User: The target is 30S ribosomal protein S27e from Candidatus Thermoplasmatota, possibly just one domain of it.

Target sequence: MRRRTLDIRCSECGKLIFKYVKYGDGNLVKCHKDRILKDHSEKENRDVKCNCGNVIGKDRPHIIKMKGHAVTVE

Starting minibinder: SYKRAIRQLKKLARKLRRDKNMTSDQAHALRKSMVKYINILHAILLRLQASGGDPKAIREIKRNGSIHIRVLNKADNRLARIEDAMD

Here is the predicted structure of the unmutated complex.
């Protein structure tokens, strides 16, 4: 039974962007918004970004489609 | 009880399999309900492990948790496909 809390950080500045609950194995391709425990991101149009300006994903109604190279996952 | 949570997860899994035409909102609601019961199982599992609880119950919760996390991932992927099609 795999349930993990992950820290998702900006690859540019290292700031925490999300504290996120992941169910199961695999890479973080998307974030489900209802599983975000802490959200330090900023939204601009369809972009989700770090407050340093780094764009880390695309906004959807219930998910964020991640730019994997723009974040590190711990 | 953990048995009730397992029964609810099984019911939700059947709904996902049978309903091929779910809306985005229906898929979202189904996956939220699944997360609720998976979290209940996880909390009970941690309690039983900490207290040296019934190993039969621990095995049943672990098995059903893993099964229904896979079902949750299918529901998540269905929602993602619906939202990708909105572009």
């Amino acid at each position: 039974m795999r349930r993990r809390t992950l820290d998702i950080r900006c690859s540019e500045c290292g700031k925490l962007i999300f504290k996120y609950v992941k169910y199961g194995d695999g890479n973080l391709v998307k974030c489900h918004k209802d599983r975000i425990l802490k959200d330090h991101s900023e939204k601009e149009n369809r972009d989700v970004k770090c407050n340093c300006g780094n764009v880390i994903g695309k906004d959807r109604p219930h998910i964020i489609k991640m730019k994997g190279h723009a974040v590190t996952v711990e | 009880s953990y048995k009730r949570a397992i029964r609810q997860l099984k019911k939700l899994a059947r709904k996902l399999r049978r309903d091929k035409n779910m809306t985005s909102d229906q898929a979202h609601a189904l996956r939220k309900s699944m997360v609720k019961y998976i979290n209940i199982l996880h909390a009970i599992l941690l309690r039983l492990q900490a207290s040296g609880g019934d190993p039969k119950a621990i095995r049943e919760i672990k098995r059903n948790g893993s099964i229904h996390i896979r079902v949750l991932n299918k529901a998540d992927n269905r929602l993602a496909r619906i939202e990708d099609a909105m572009d």

Every structure and outcome here is computed, with nothing measured in an assay.

With Val35→Thr in the binder, is binding tightened or loosened?

Model: Tightened, going by the prediction, so this mutant becomes the incumbent. On helix 2, both side chains rest against target Tyr23. Threonine keeps valine's branched shape and adds a hydroxyl, which may suit a partly polar setting, but the unchanged contact does not explain the gain.

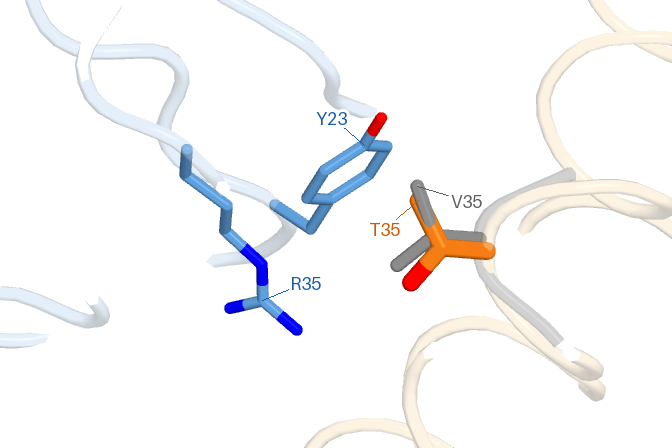
Val35→Thr beside target Tyr23 and Arg35, with the old side chain gray, the new one orange and target residues blue. Here and below, any dashes link polar atoms that lie close in one sampled model; the text follows the consensus of the predictions, so the two can differ.

User: What would you expect His28→Trp to do to binding strength, if anything?

Model: I would expect it to weaken binding, so His28 stays. This helix 2 histidine lies against target Asp34 and His62. Tryptophan still meets His62 and hydrogen-bonds to Asp34, but binder Ser66 loses its bond to the backbone of target Met1. The larger ring may shift how the binder sits.

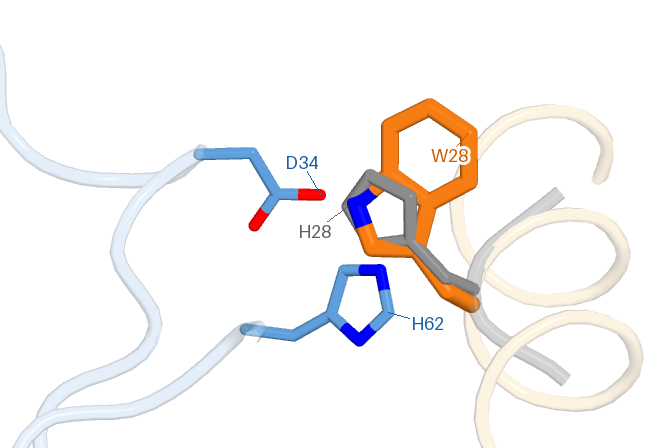
His28→Trp with target Asp34 and His62.

User: Compared with the incumbent, does the Asp76→Leu mutant bind better?

Model: No, predicted binding declines sharply. From helix 3, Asp76 touches target His32 and forms a salt bridge with target Arg35. Leucine cannot pair with that charge, which may be why the mutant has no reliable placement on the target.

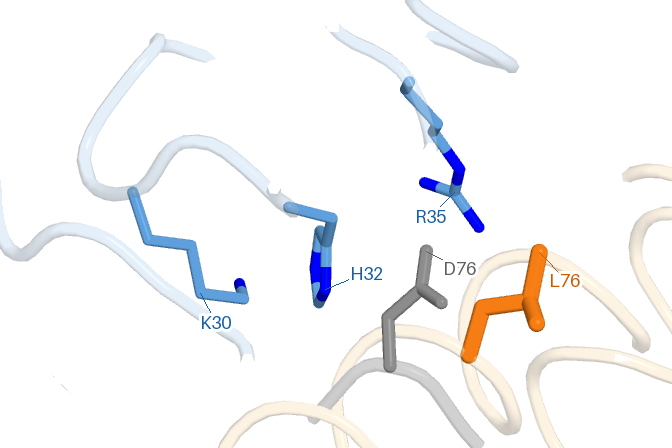
Asp76→Leu laid onto the incumbent's pose, with target Lys30, His32 and Arg35.

User: Does Asn39→Met/Ile69→Val tighten or loosen binding?

Model: It loosens it, as modelled. On helix 2, Asn39 hydrogen-bonds to target Arg3 and Tyr23, whereas methionine only leans on Tyr23. On helix 3, the shorter valine keeps Ile69's contacts with target Met1 and Tyr23 but misses Arg2. Binder Ile38, His42 and Ser66 also lose contacts, though Leu79 gains some. The blame cannot be divided between the mutations, and neither is kept.

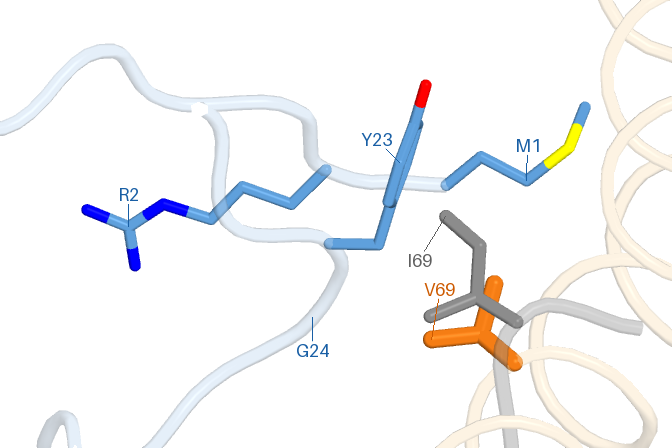
Ile69→Val with target Met1, Arg2, Tyr23 and Gly24.

User: What effect on binding, if any, do you expect from Ala80→Ile?

Model: Weaker binding is expected. Ala80, on helix 3, touches target Lys30, and isoleucine also reaches target His32 and Ile63. However, binder Asn77 loses its hydrogen bond to that lysine, suggesting that the bulk disturbs a polar contact worth more than the added packing.

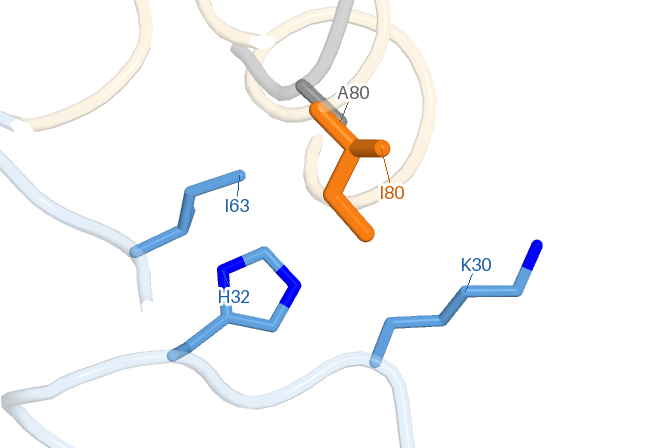
Ala80→Ile with target Lys30, His32 and Ile63.

User: Does His42→Tyr/Ser66→Asn improve on the incumbent's binding?

Model: Yes, predicted binding improves, and both mutations are carried forward. Tyrosine on helix 2 offers a larger ring to target Met1 and Arg3, the same residues the histidine touches. Asparagine on helix 3 preserves serine's hydrogen bond to the Met1 backbone and also nestles against that residue. Binder Leu79 picks up target His32 and Ile63. A snugger fit is plausible, but either mutation or both could be responsible.

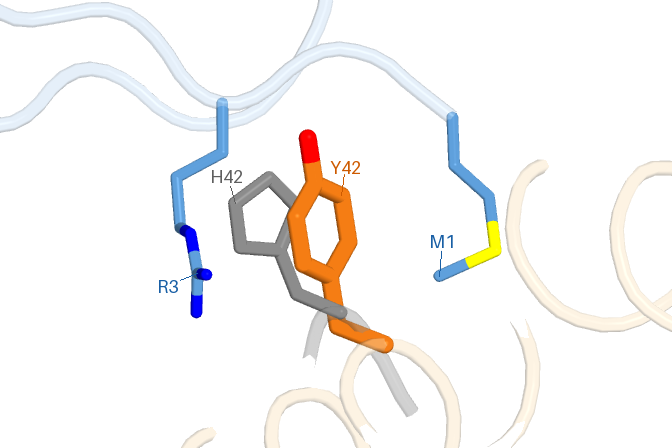
His42→Tyr with target Met1 and Arg3.

User: With Arg31→Pro, is binding tighter or looser?

Model: Tighter, by the look of the prediction, making this the new incumbent. Arg31, on helix 2, hydrogen-bonds to target His32 and pairs with target Asp34, but sits near the like charge of target Arg35. Proline gives up those bonds and only grazes Arg35. Meanwhile, binder Asp25 reaches target His62, and binder His28 now hydrogen-bonds to target Asp34. Proline usually strains a helix, so relief of repulsion or a local reseating may outweigh that cost.

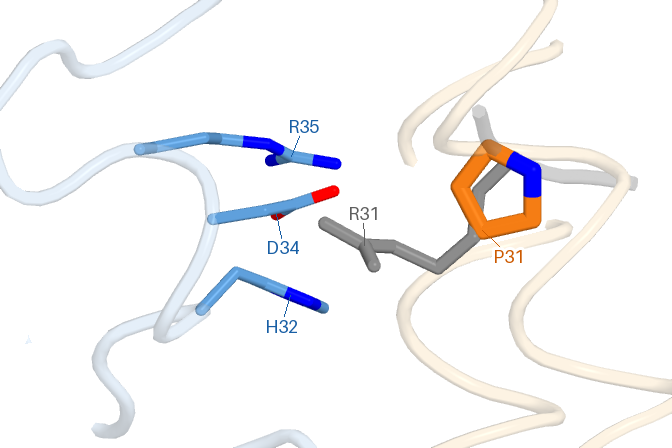
Arg31→Pro with target His32, Asp34 and Arg35.

User: What should His28→Asn do to the strength of binding?

Model: Weaken it greatly, according to the prediction. His28 bonds to target Asp34 while lying against target His62, and with asparagine no dependable complex emerges. Since tryptophan also fares worse, albeit in an earlier incumbent, histidine may offer a useful balance of reach, size and polarity.

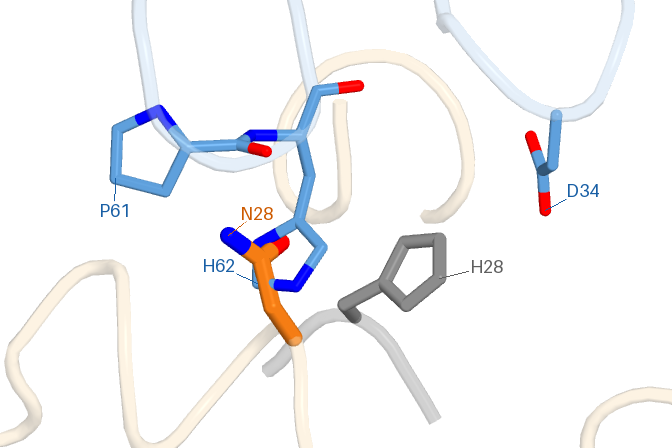
His28→Asn laid onto the incumbent's pose, with target Asp34, Pro61 and His62.

User: Is binding better with Leu72→Ala than in the incumbent?

Model: No, computed binding falls steeply. Leu72 extends from helix 3 to target Tyr23, and the alanine mutant cannot be placed with confidence. A lone methyl group probably leaves a gap in the nonpolar packing around that ring.

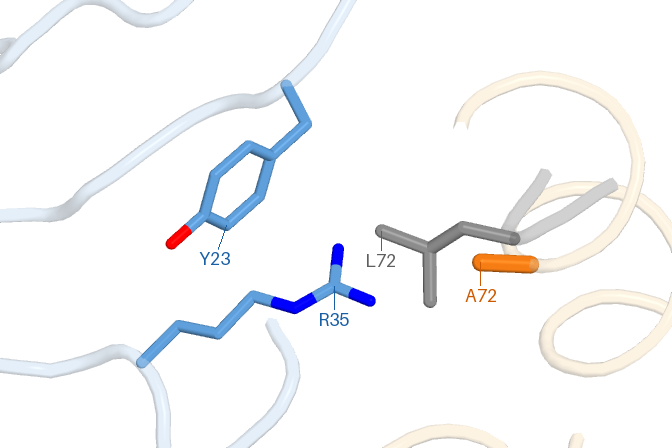
Leu72→Ala with target Tyr23 and Arg35.

User: Is binding tightened or loosened by Thr35→Glu?

Model: Greatly loosened, in the prediction. Glutamate keeps threonine's contact with target Tyr23, adds a hydrogen bond to it and forms a salt bridge with target Arg35. Yet binder Asp25 lets go of target His62, and binder Leu45 of target Met1. Accommodating a long, charged side chain may displace helix 2 in a way that compact valine and threonine do not.

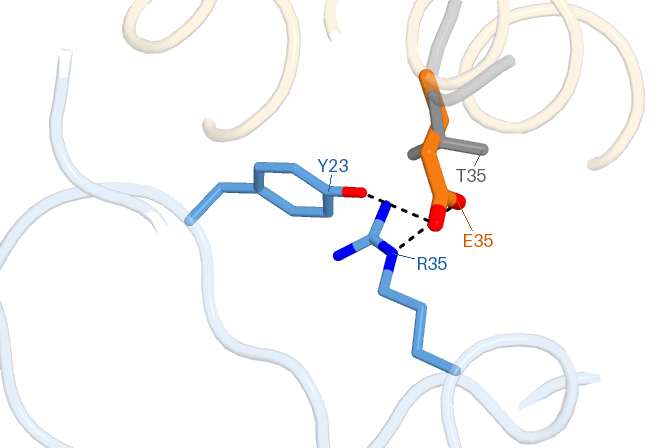
Thr35→Glu with target Tyr23 and Arg35.

User: How would you expect Lys32→Ser to affect binding, if at all?

Model: I would expect much weaker binding. Lys32, on helix 2, only brushes target Asp34, yet the serine mutant has no trustworthy docked position. Lost charge attraction or a less stable helix could contribute, but the contacts do not account for so large an effect.

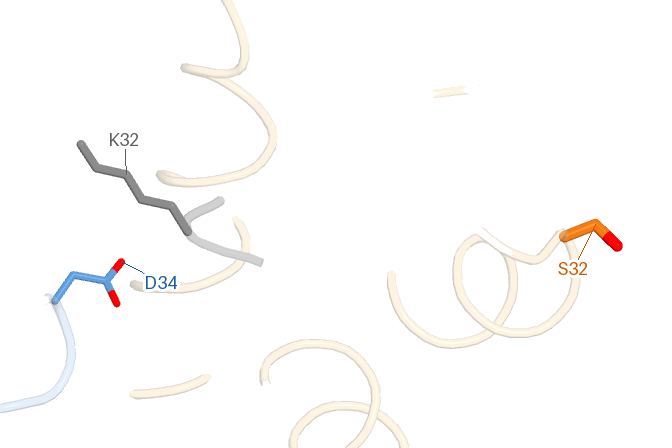
Lys32→Ser laid onto the incumbent's pose, with target Asp34.

User: Against the incumbent, does Gly65→Trp improve binding?

Model: No, modelled binding declines. Gly65, on helix 3, scarcely reaches target Met1, while tryptophan presses against Met1 and Arg3. Binder Arg70 also gains contact with that methionine, but binder Tyr42 and Leu45 lose it, and binder Ile69 loses target Arg2. The large ring seems to crowd out existing packing.

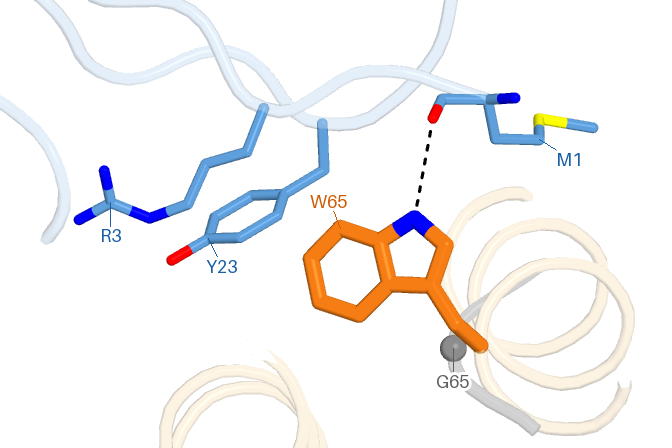
Gly65→Trp with target Met1, Arg3 and Tyr23.

User: With Leu41→Phe/Gly65→Pro, does binding tighten or loosen?

Model: It is predicted to loosen severely. Leu41 on helix 2 and Gly65 on helix 3 both just skim target Met1, and the mutant yields no convincing complex. Phenylalanine may crowd its neighbours or proline may distort its helix, but their effects cannot be separated.

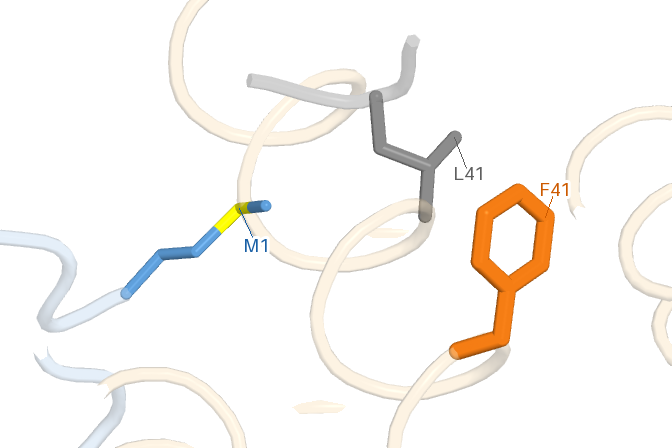
Leu41→Phe laid onto the incumbent's pose, with target Met1.

User: What do you expect Asp76→Trp/Glu83→Leu to do to binding?

Model: A large weakening is expected. Both helix 3 acids have polar partners: Asp76 pairs with target Arg35, while Glu83 hydrogen-bonds to the target's His62 side chain and its backbone at His62 and Ile63. The hydrophobic replacements cannot reproduce this network, and the binder's placement becomes uncertain. How much Glu83 matters alone remains open.

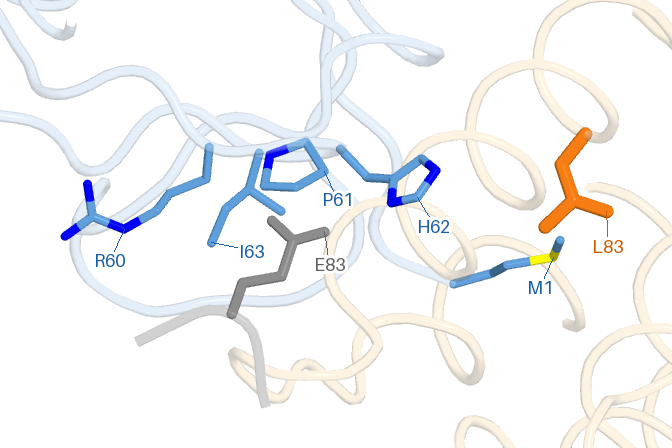
Glu83→Leu laid onto the incumbent's pose, with target Arg60, Pro61, His62 and Ile63.

User: Does the Asn77→Met mutant bind better than the incumbent?

Model: No, predicted binding is far poorer. Asn77, on helix 3, hydrogen-bonds to target Lys30. Methionine is ill suited to that role, and no reliable bound arrangement appears. The same bond disappears with Ala80→Ile, which supports the idea that it matters.

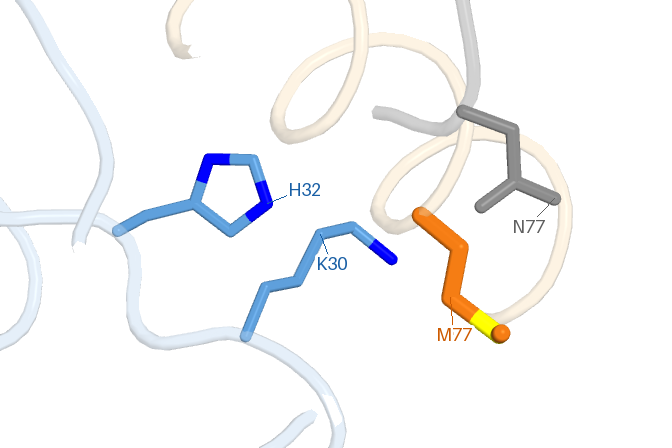
Asn77→Met laid onto the incumbent's pose, with target Lys30 and His32.

User: Does Asp76→Phe leave binding tighter or looser?

Model: Much looser, as computed. Phenylalanine keeps the contact with target His32 and adds target Lys30, Cys31 and Ile63, but the salt bridge to target Arg35 is gone. Binder Asp25, Leu45 and Ile69 lose contacts, while Tyr42 and Leu79 gain some. As with leucine here, hydrophobic surface appears to be a poor substitute for charge.

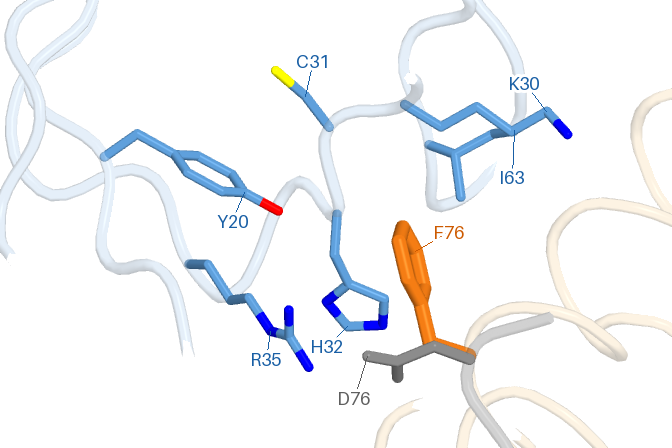
Asp76→Phe with target Lys30, Cys31, His32, Arg35 and Ile63.

User: What, if anything, would Asn39→Glu do to binding strength?

Model: Probably nothing: predicted binding is about the same, so Asn39 stays. Glutamate retains the hydrogen bond to target Tyr23 and engages target Arg3 through a salt bridge instead. Elsewhere contacts are traded, with binder Asn66 switching from the backbone of target Met1 to that of Arg2. Either side chain seems able to satisfy these polar partners.

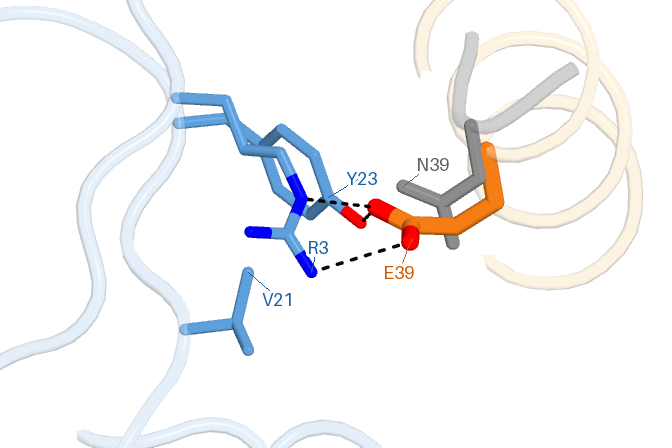
Asn39→Glu with target Arg3, Val21 and Tyr23.

User: Which design is best overall?

Model: The one carrying Arg31→Pro/Val35→Thr/His42→Tyr/Ser66→Asn. It is predicted to bind far better than the starting design, with a confidently modelled interface.

Final sequence: SYKRAIRQLKKLARKLRRDKNMTSDQAHALPKSMTKYINILYAILLRLQASGGDPKAIREIKRNGNIHIRVLNKADNRLARIEDAMD

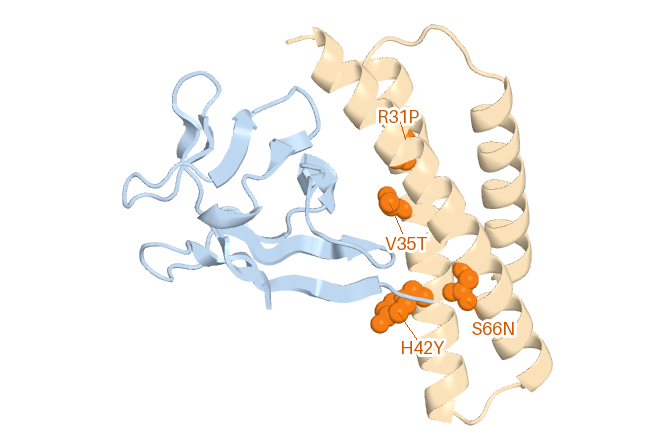
The final complex, with the target pale blue, the binder pale orange and side chains that differ from the start as orange spheres.

User: What does this target want from a binder?

Model: The predictions favor close packing around target Tyr23, supplied by the binder's compact Thr35 and nonpolar Ile38, Ile69 and Leu72. Binder position 39 suits asparagine or glutamate, which engage both that tyrosine and target Arg3. At the target's N terminus, binder Tyr42 and Asn66 are favored as a pair.

Elsewhere they favor matched polar groups: binder Asp76 for target Arg35, binder Asn77 for target Lys30, and binder His28 for target Asp34 and His62. Binder Glu83, Asp84 and Asp87 meet the target's basic region around Arg60, though none is tested alone. At binder position 31, near target Arg35, proline is preferred to arginine.

In the binder, the predictions argue against hydrophobic replacements at 76 and 77, bulk at 65 and 80, glutamate at 35, and trimming Leu72 to alanine or Lys32 to serine. They also suggest judging a mutation across the whole interface, since new local contacts often come with losses elsewhere.